Minibinder design against NADH dehydrogenase [ubiquinone] 1 alpha subcomplex assembly factor 3

Target, from Rhodospirillales (possibly one domain of the protein): MDITPLVPGSLKVVQGYGDCRFRISGKVHEGSVLIFPEFVVSWDVVDVSTTALMALVPLVAETEIELLLLGTGKTAFFLEKTLRQAFREHGIALEGMDTGAACRTYNVLATEGRRVAAALIAVD

Starting binder, 68 residues: MSLKDQIYEYAEEYIEEDGLDAKNARNVATIFYGLYKSGAFKAVKSDEDALEYFKSSFDDNFEIKRNR

Predicted complex (target, then binder):
Amino acid sequence: MDITPLVPGSLKVVQGYGDCRFRISGKVHEGSVLIFPEFVVSWDVVDVSTTALMALVPLVAETEIELLLLGTGKTAFFLEKTLRQAFREHGIALEGMDTGAACRTYNVLATEGRRVAAALIAVD
Amino acid sequence: MSLKDQIYEYAEEYIEEDGLDAKNARNVATIFYGLYKSGAFKAVKSDEDALEYFKSSFDDNFEIKRNR
Repeated sequence: MDITPLVPGSLKVVQGYGDCRFRISGKVHEGSVLIFPEFVVSWDVVDVSTTALMALVPLVAETEIELLLLGTGKTAFFLEKTLRQAFREHGIALEGMDTGAACRTYNVLATEGRRVAAALIAVD
Repeated sequence: MSLKDQIYEYAEEYIEEDGLDAKNARNVATIFYGLYKSGAFKAVKSDEDALEYFKSSFDDNFEIKRNR
């Protein structure tokens, strides 16, 4: 009997967060994550830093997103000009906010069909 | 065969067999490998463990079910 493979079609959206985890499309993800409309990748970053964000530039450059939301957890984080410029050189706007706001904003924009991703620092 | 080659080969196999979007499958592989090399997966200490972690994560992302 021929087994037809499952076609990936569900939009990845954040259904819940807290206790250092996220529920995304019915699955629980421990720790920080990178969420895209089509997939989620674990991101083992506890505290946001310019170094950690700069490392993302070559990784997301080919994903054709236009906006990367940054959920900074509970810590205010200053987005340095050189960091913003590095993303802008690949056509990516970078916007920082608390993790909860980032989850809600990502869900709205992704549901609207925007080319958005979010880097979300896990919170308690 | 290197971990990088094995990760990309796994992703490519699913593109051909399961009709996954080639761009998304390659993006997951590229991001995973880059994060692994940067030390982002602290509990993963060997290439063998990384490959198994990648396969599990990849299958979950695309809701792939395999016979075992």

The site centres on a target strand running from Phe39 to Ser42, with Phe36, Trp43 and Leu59 adding hydrophobic surface. The binder's second helix lays Asn27, Val28, Ile31 and Leu35 on this patch, while its third helix hydrogen-bonds to the strand through Tyr53 and Asn61. Between them, a binder loop meets target Ser42 and Asp44. All structures and binding effects here are inferred by computation, not observed.

Each round makes replacements in the template, the best design so far, and is compared with it. Replacements always refer to binder residues.

Round 1 makes Gly34Arg/Lys65Arg, and computed binding goes down sharply. Binder Gly34, in the second helix, only grazes target Leu59, and loop residue Lys65 has no regular partner. The variant cannot be placed reliably on the target. A long, charged side chain may fit poorly where glycine was, but the replacements are not tested separately.

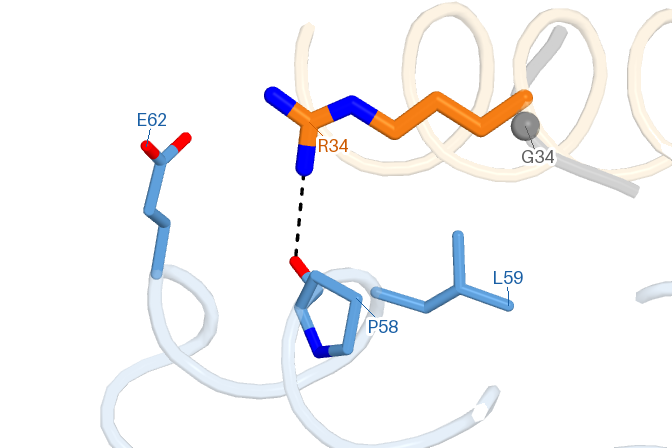
Gly34Arg near target Pro58, Leu59 and Glu62, with the old residue in gray, the new side chain in orange and target residues in blue. The close-ups each come from a single predicted structure, whose polar contacts are dashed; only those that persist from model to model count as bonds in the text.

With Ser56Asp in round 2, the design is about as likely to bind, by the model. Neither side chain at this third-helix position keeps in touch with the target, so the added charge probably has little to act on. The template stays.

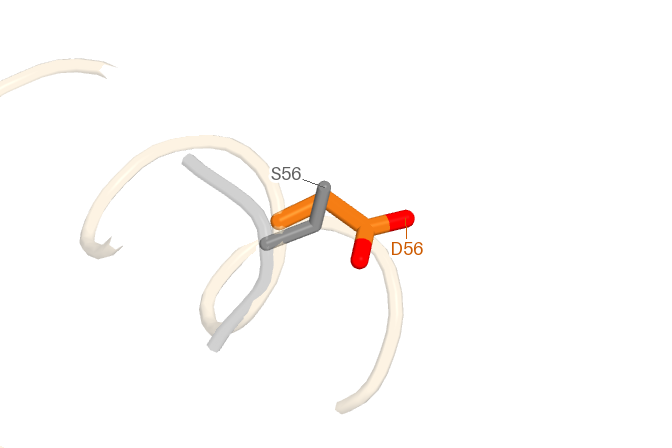
Ser56Asp, with no target residue near enough to draw.

Round 3, Lys42Asn/Glu63Ile, is expected to be a much weaker binder. In the binder's loop, Lys42 rests against target Asp44 and hydrogen-bonds to it through the backbone, while Glu63 lies off the interface. Losing a positive charge beside an aspartate could matter, but the variant's placement is too uncertain to show this.

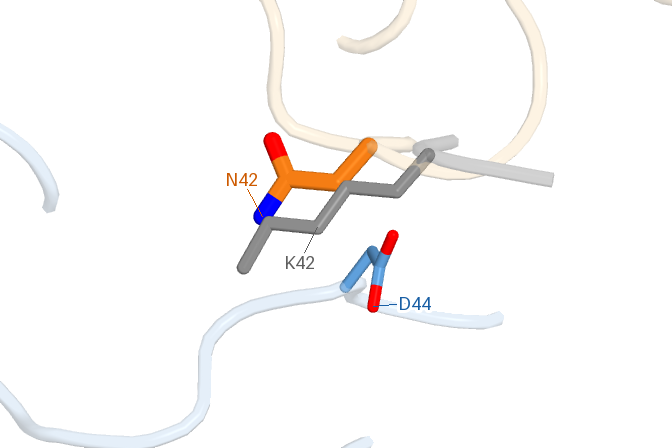
Lys42Asn beside target Asp44.

Leu35Phe/Phe62Tyr, in round 4, is far less likely to bind, by the model. Binder Leu35 fits against target Trp43 and Leu59, and Phe62, in the third helix, brushes target Glu38. No dependable complex emerges. A rigid ring may be too bulky for the leucine's space, although the new tyrosine could also contribute.

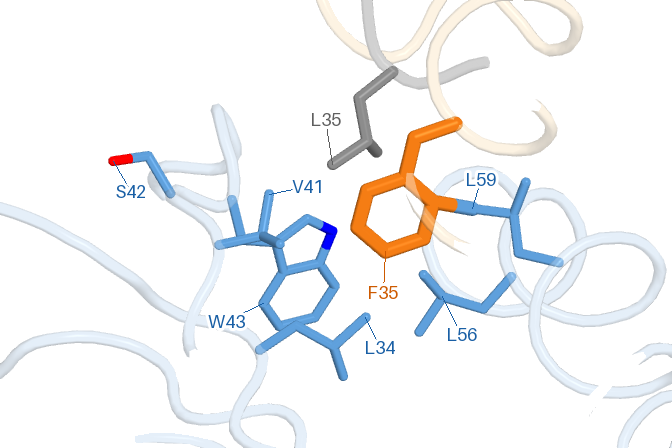
Leu35Phe among target Leu34, Val41, Ser42, Trp43, Leu56 and Leu59.

Round 5 tries Lys23Arg/Lys65Thr, and computed binding holds level. In the binder's second helix, arginine keeps the salt bridge that lysine makes with target Glu64, suggesting that either positive side chain serves. Thr65, like the lysine before it, stays clear of the target. Binder Lys42 no longer rests against target Asp44, at no evident cost. The template is unchanged.

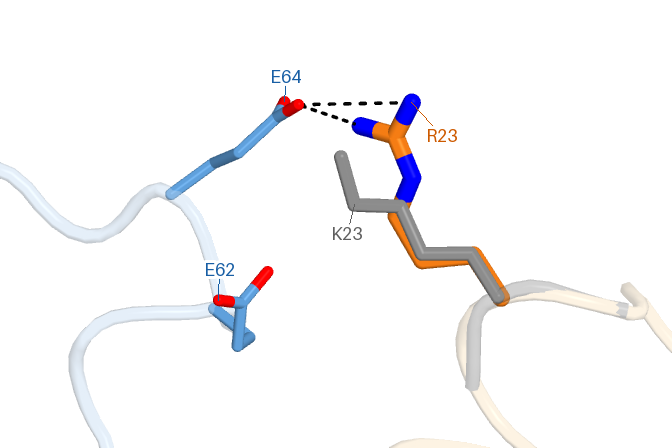
Lys23Arg with target Glu62 and Glu64.

In round 6, Ser57Gln is expected to be a stronger binder. The serine, on the binder's third helix, hardly reaches target Val40, whereas glutamine hydrogen-bonds to the backbone of target Ser42. Its longer reach plausibly explains the gain, which comes even though binder Lys42 eases away from target Asp44. Gln57 enters the template.

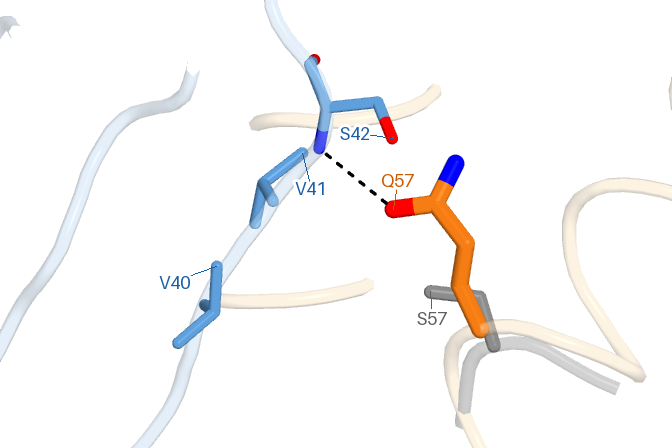
Ser57Gln alongside target Val40, Val41 and Ser42.

Computed binding goes down with Ile31Val in round 7. From the second helix, the binder's isoleucine touches target Phe36, Phe39, Val41 and Leu59; valine, one carbon smaller, keeps only Phe39 and Val41. Binder Leu35 trades target Trp43 for Leu34 and Val41, and binder Ala40 gains a backbone hydrogen bond with target Asp44. These adjustments apparently cannot make up for an underfilled hydrophobic patch.

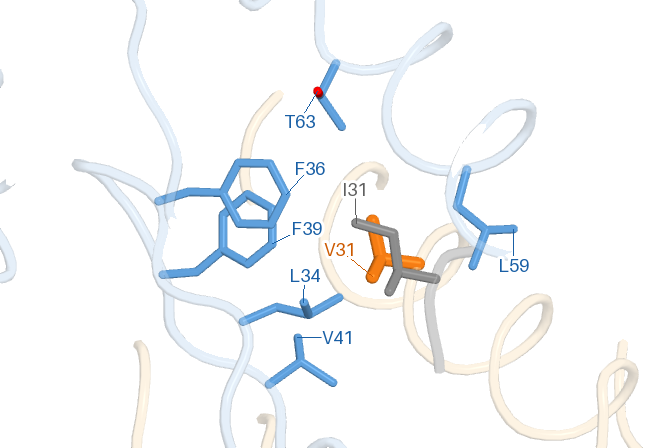
Ile31Val among target Leu34, Phe36, Phe39, Val41, Leu59 and Thr63.

Round 8 brings Tyr53Phe/Asn61Leu, which is much less likely to bind, by the model. Binder Tyr53 hydrogen-bonds to target Ser42. Binder Asn61 lies against target Phe39 and Val40, hydrogen-bonds to the Val40 backbone, and uses its own backbone to bond with target Lys12. Both replacements remove polar side-chain groups, a possible reason why the model finds no trustworthy arrangement.

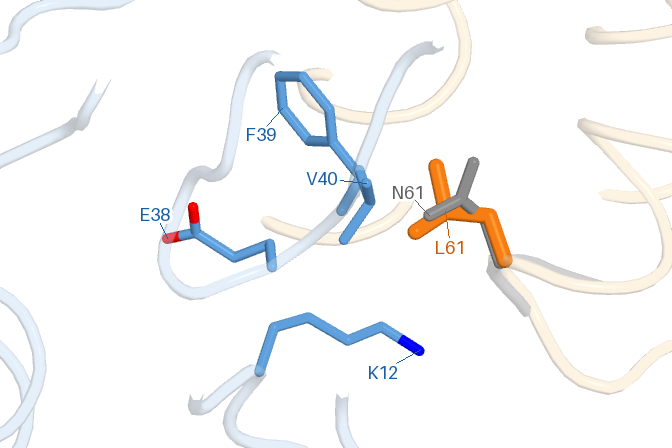
Asn61Leu, laid onto the earlier design's pose, with target Lys12, Glu38, Phe39 and Val40.

For Leu35Phe/Phe62Ile in round 9, computed binding falls a long way. Binder Leu35 again gives up its fit against target Trp43 and Leu59, while the replaced Phe62 only skims target Glu38 and Phe39. The variant's position is unresolved. Phe35 is shared with round 4 and so is a suspect, but both rounds also alter position 62.

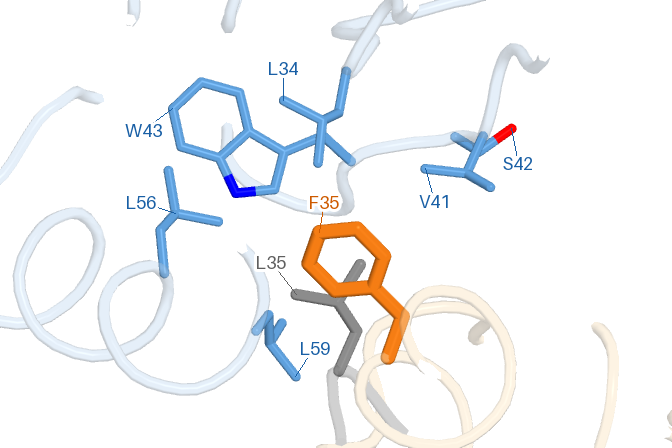
Leu35Phe surrounded by target Leu34, Val41, Ser42, Trp43, Leu56 and Leu59.

Round 10 makes Lys42Phe/Gln57Leu, and the result is expected to be a far weaker binder. Leucine cannot reproduce the hydrogen bond from binder Gln57 to the target Ser42 backbone. Phenylalanine removes the charge of binder Lys42, whose backbone bonds to target Asp44. With no reliable complex to inspect, either could be responsible.

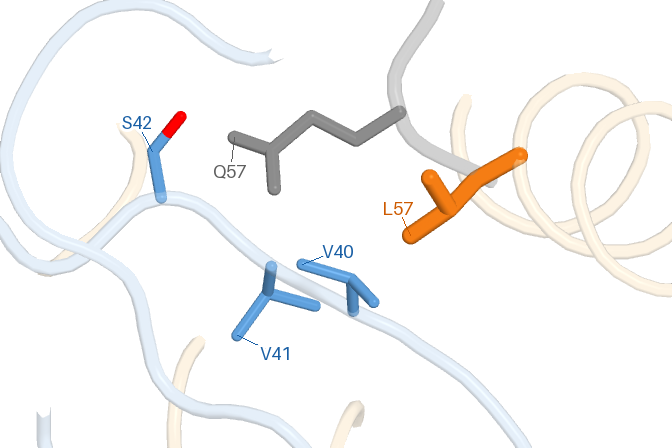
Gln57Leu next to target Val40, Val41 and Ser42.

Ser38Lys, in round 11, sends computed binding steeply down. The serine, in the binder's second helix, has no lasting contact with the target, whereas lysine reaches target Ala55. That contact does not explain so large a drop.

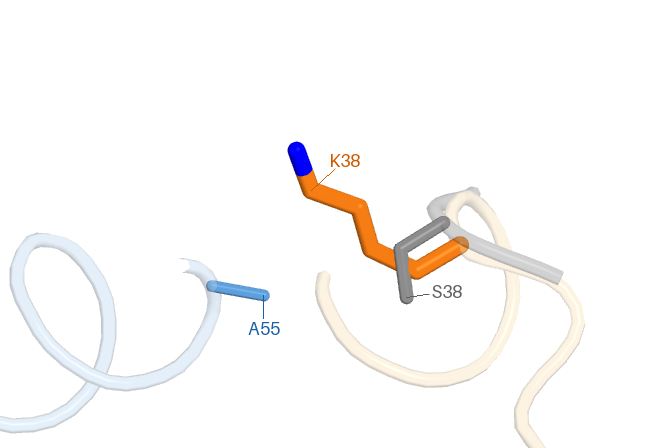
Ser38Lys near target Ala55.

Round 12, Phe41Tyr/Tyr53Met, is more likely to bind, by the model. In the binder's loop, Tyr41 keeps the phenylalanine's contact with target Ser42, adds a hydrogen bond to its backbone and also leans on target Asp44. Met53 gives up the old tyrosine's bond to Ser42 and scarcely meets it, while binder Gln57 gains a further bond to that serine. The reorganised polar network may explain the gain, though neither replacement can be credited alone. Both join the template.

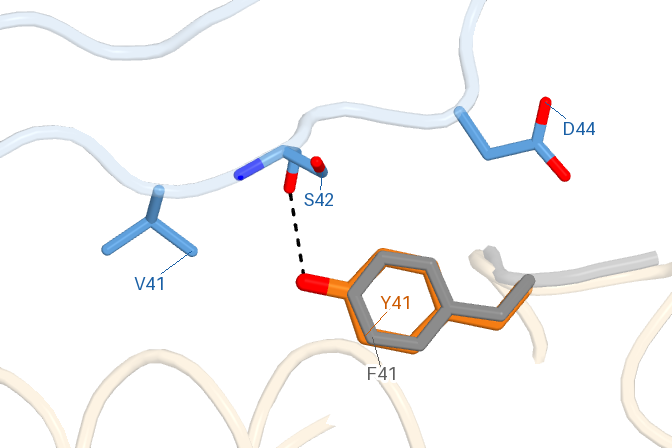
Phe41Tyr with target Val41, Ser42 and Asp44.

With Val28Ala/Phe62Thr in round 13, computed binding goes down heavily. Alanine in the binder's second helix still touches target Phe39, as valine does, but threonine loses the light contact of Phe62 with target Glu38 and Phe39. Binder Gln57 newly rests on target Val41. Both replacements shrink hydrophobic side chains around target Phe39, which probably leaves its ring less well covered.

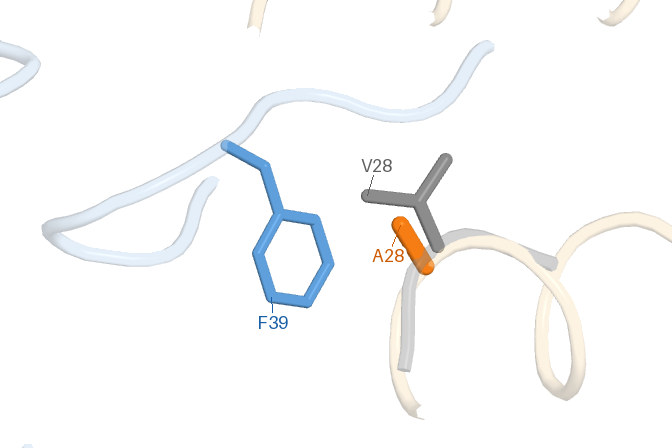
Val28Ala against target Phe39.

Asn61Asp/Lys65Arg, in round 14, is expected to be a much weaker binder. Aspartate has the shape of binder Asn61 but lacks its amide hydrogen-bond donor, so it may be unable to keep the bond to the target Val40 backbone. The placement is too doubtful to confirm this. Arg65, though at a position off the interface, also appears in round 1 and cannot be cleared.

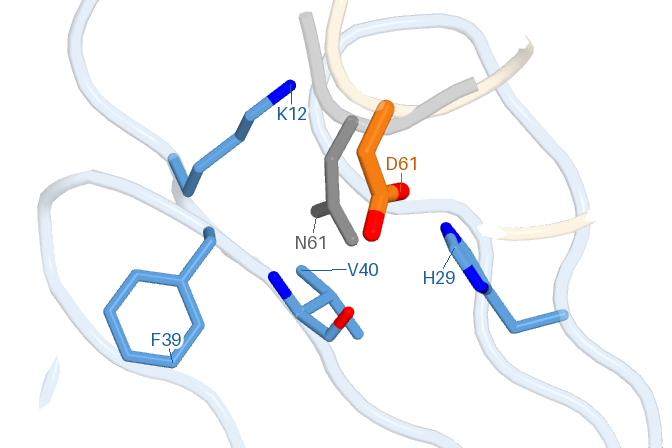
Asn61Asp among target Lys12, His29, Phe39 and Val40.

Round 15 tries Asn24His and leaves computed binding essentially unchanged. Both side chains lie against target Glu38 from the binder's second helix, suggesting some tolerance at this polar edge. The template keeps asparagine.

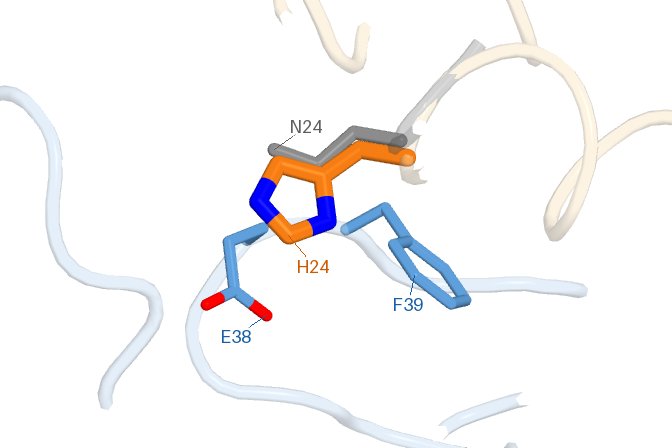
Asn24His beside target Glu38 and Phe39.

Ser38Lys returns in round 16, now alongside binder Tyr41 and Met53, and is about as likely to bind as the template, by the model. This time the lysine, like the serine, makes no consistent contact with the target. The contrast with round 11 suggests that its effect depends on the surrounding design. It is not carried forward.

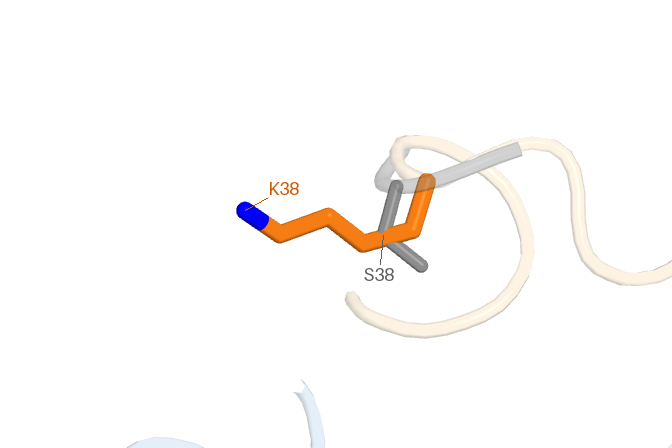
Ser38Lys, with no target residue within drawing range.

In round 17, Gln57Trp/Phe62Tyr is far less likely to bind, by the model. Binder Gln57 hydrogen-bonds to both the backbone and side chain of target Ser42, a role a bulky indole is unlikely to fill. Tyr62 adds a hydroxyl near target Glu38 and Phe39. The complex is poorly defined, so their shares of the loss are unknown.

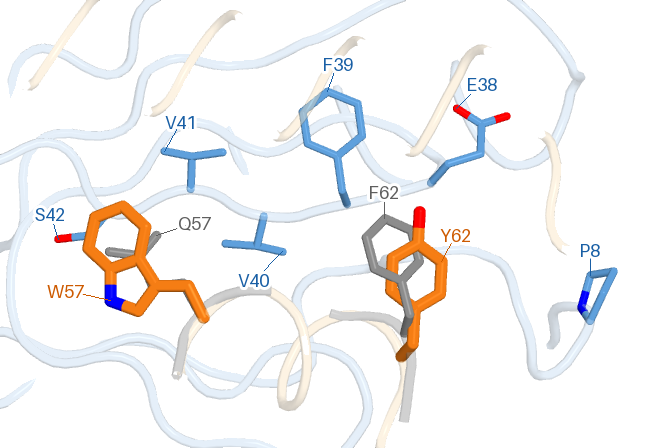
Gln57Trp/Phe62Tyr with target Pro8, Glu38, Phe39, Val40, Val41 and Ser42.

Round 18 combines Ile31Val/Gln57Asn, and computed binding drops greatly. The binder shifts: Val31 retains only target Phe39, and the shorter Asn57 bonds to the target Val40 backbone instead of Ser42. Binder Leu35 loses target Trp43 and binder Tyr41 loses target Asp44, while binder Thr30 picks up target Glu62. Valine alone is unfavourable in round 7, and the shortened amide may compound that.

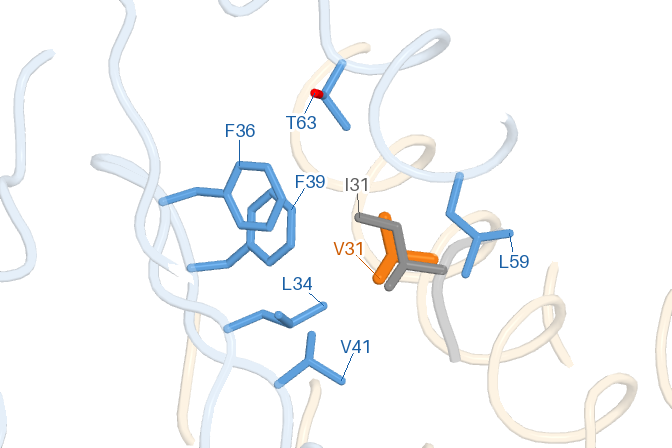
Ile31Val with target Leu34, Phe36, Phe39, Val41, Leu59 and Thr63.

Val28Phe/Ala40Ile, in round 19, is expected to be a stronger binder. Binder Phe28 keeps the valine's contact with target Phe39 and extends to target Val41. In the binder's loop, Ala40 only grazes target Asp44, whereas isoleucine nestles against target Trp43, Asp44 and Val45. Binder Phe62 settles onto target Phe39, and the backbone bond from binder Lys42 to target Asp44 disappears. Broader hydrophobic burial is the likely benefit, and both replacements enter the template together.

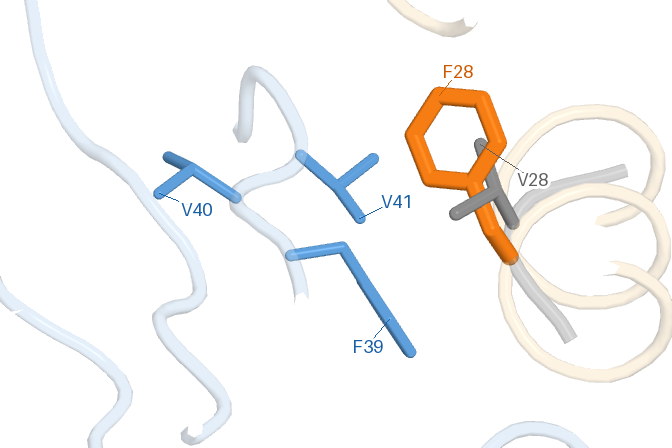
Val28Phe against target Phe39, Val40 and Val41.

The best design overall carries Val28Phe/Ala40Ile/Phe41Tyr/Tyr53Met/Ser57Gln. It is expected to be a far stronger binder than the start, and its interface is predicted with confidence.

Final binder: MSLKDQIYEYAEEYIEEDGLDAKNARNFATIFYGLYKSGIYKAVKSDEDALEMFKSQFDDNFEIKRNR

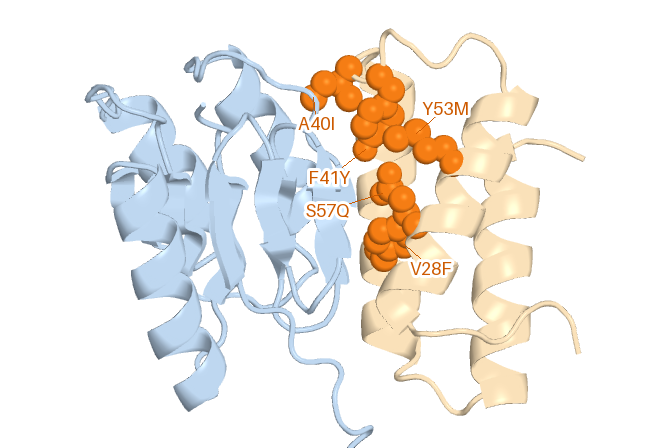
The whole final complex, with the target in pale blue, the binder in pale orange and side chains that differ from the start as orange spheres.

The predictions favor a well-filled hydrophobic centre. Binder Ile31 spans target Phe36, Phe39, Val41 and Leu59, and binder Leu35 covers target Trp43 and Leu59. Binder Phe28 and Ile40, tested only together, extend that cover, and Phe62 flanks target Phe39.

Along the target strand, they favor polar side chains with the right reach: binder Gln57 and Tyr41 (introduced with Met53) for target Ser42, and binder Asn61 for the target Val40 backbone. At the rim, binder position 23 pairs with target Glu64 as either lysine or arginine, and positions 24 and 56 tolerate the replacements tried.

The predictions argue against shortening binder Ile31. They also disfavor variants with arginine at binder position 34, phenylalanine at 35, alanine at 28, or replacements of Lys42, Gln57, Asn61 or Phe62, although each of those warnings rests on paired changes.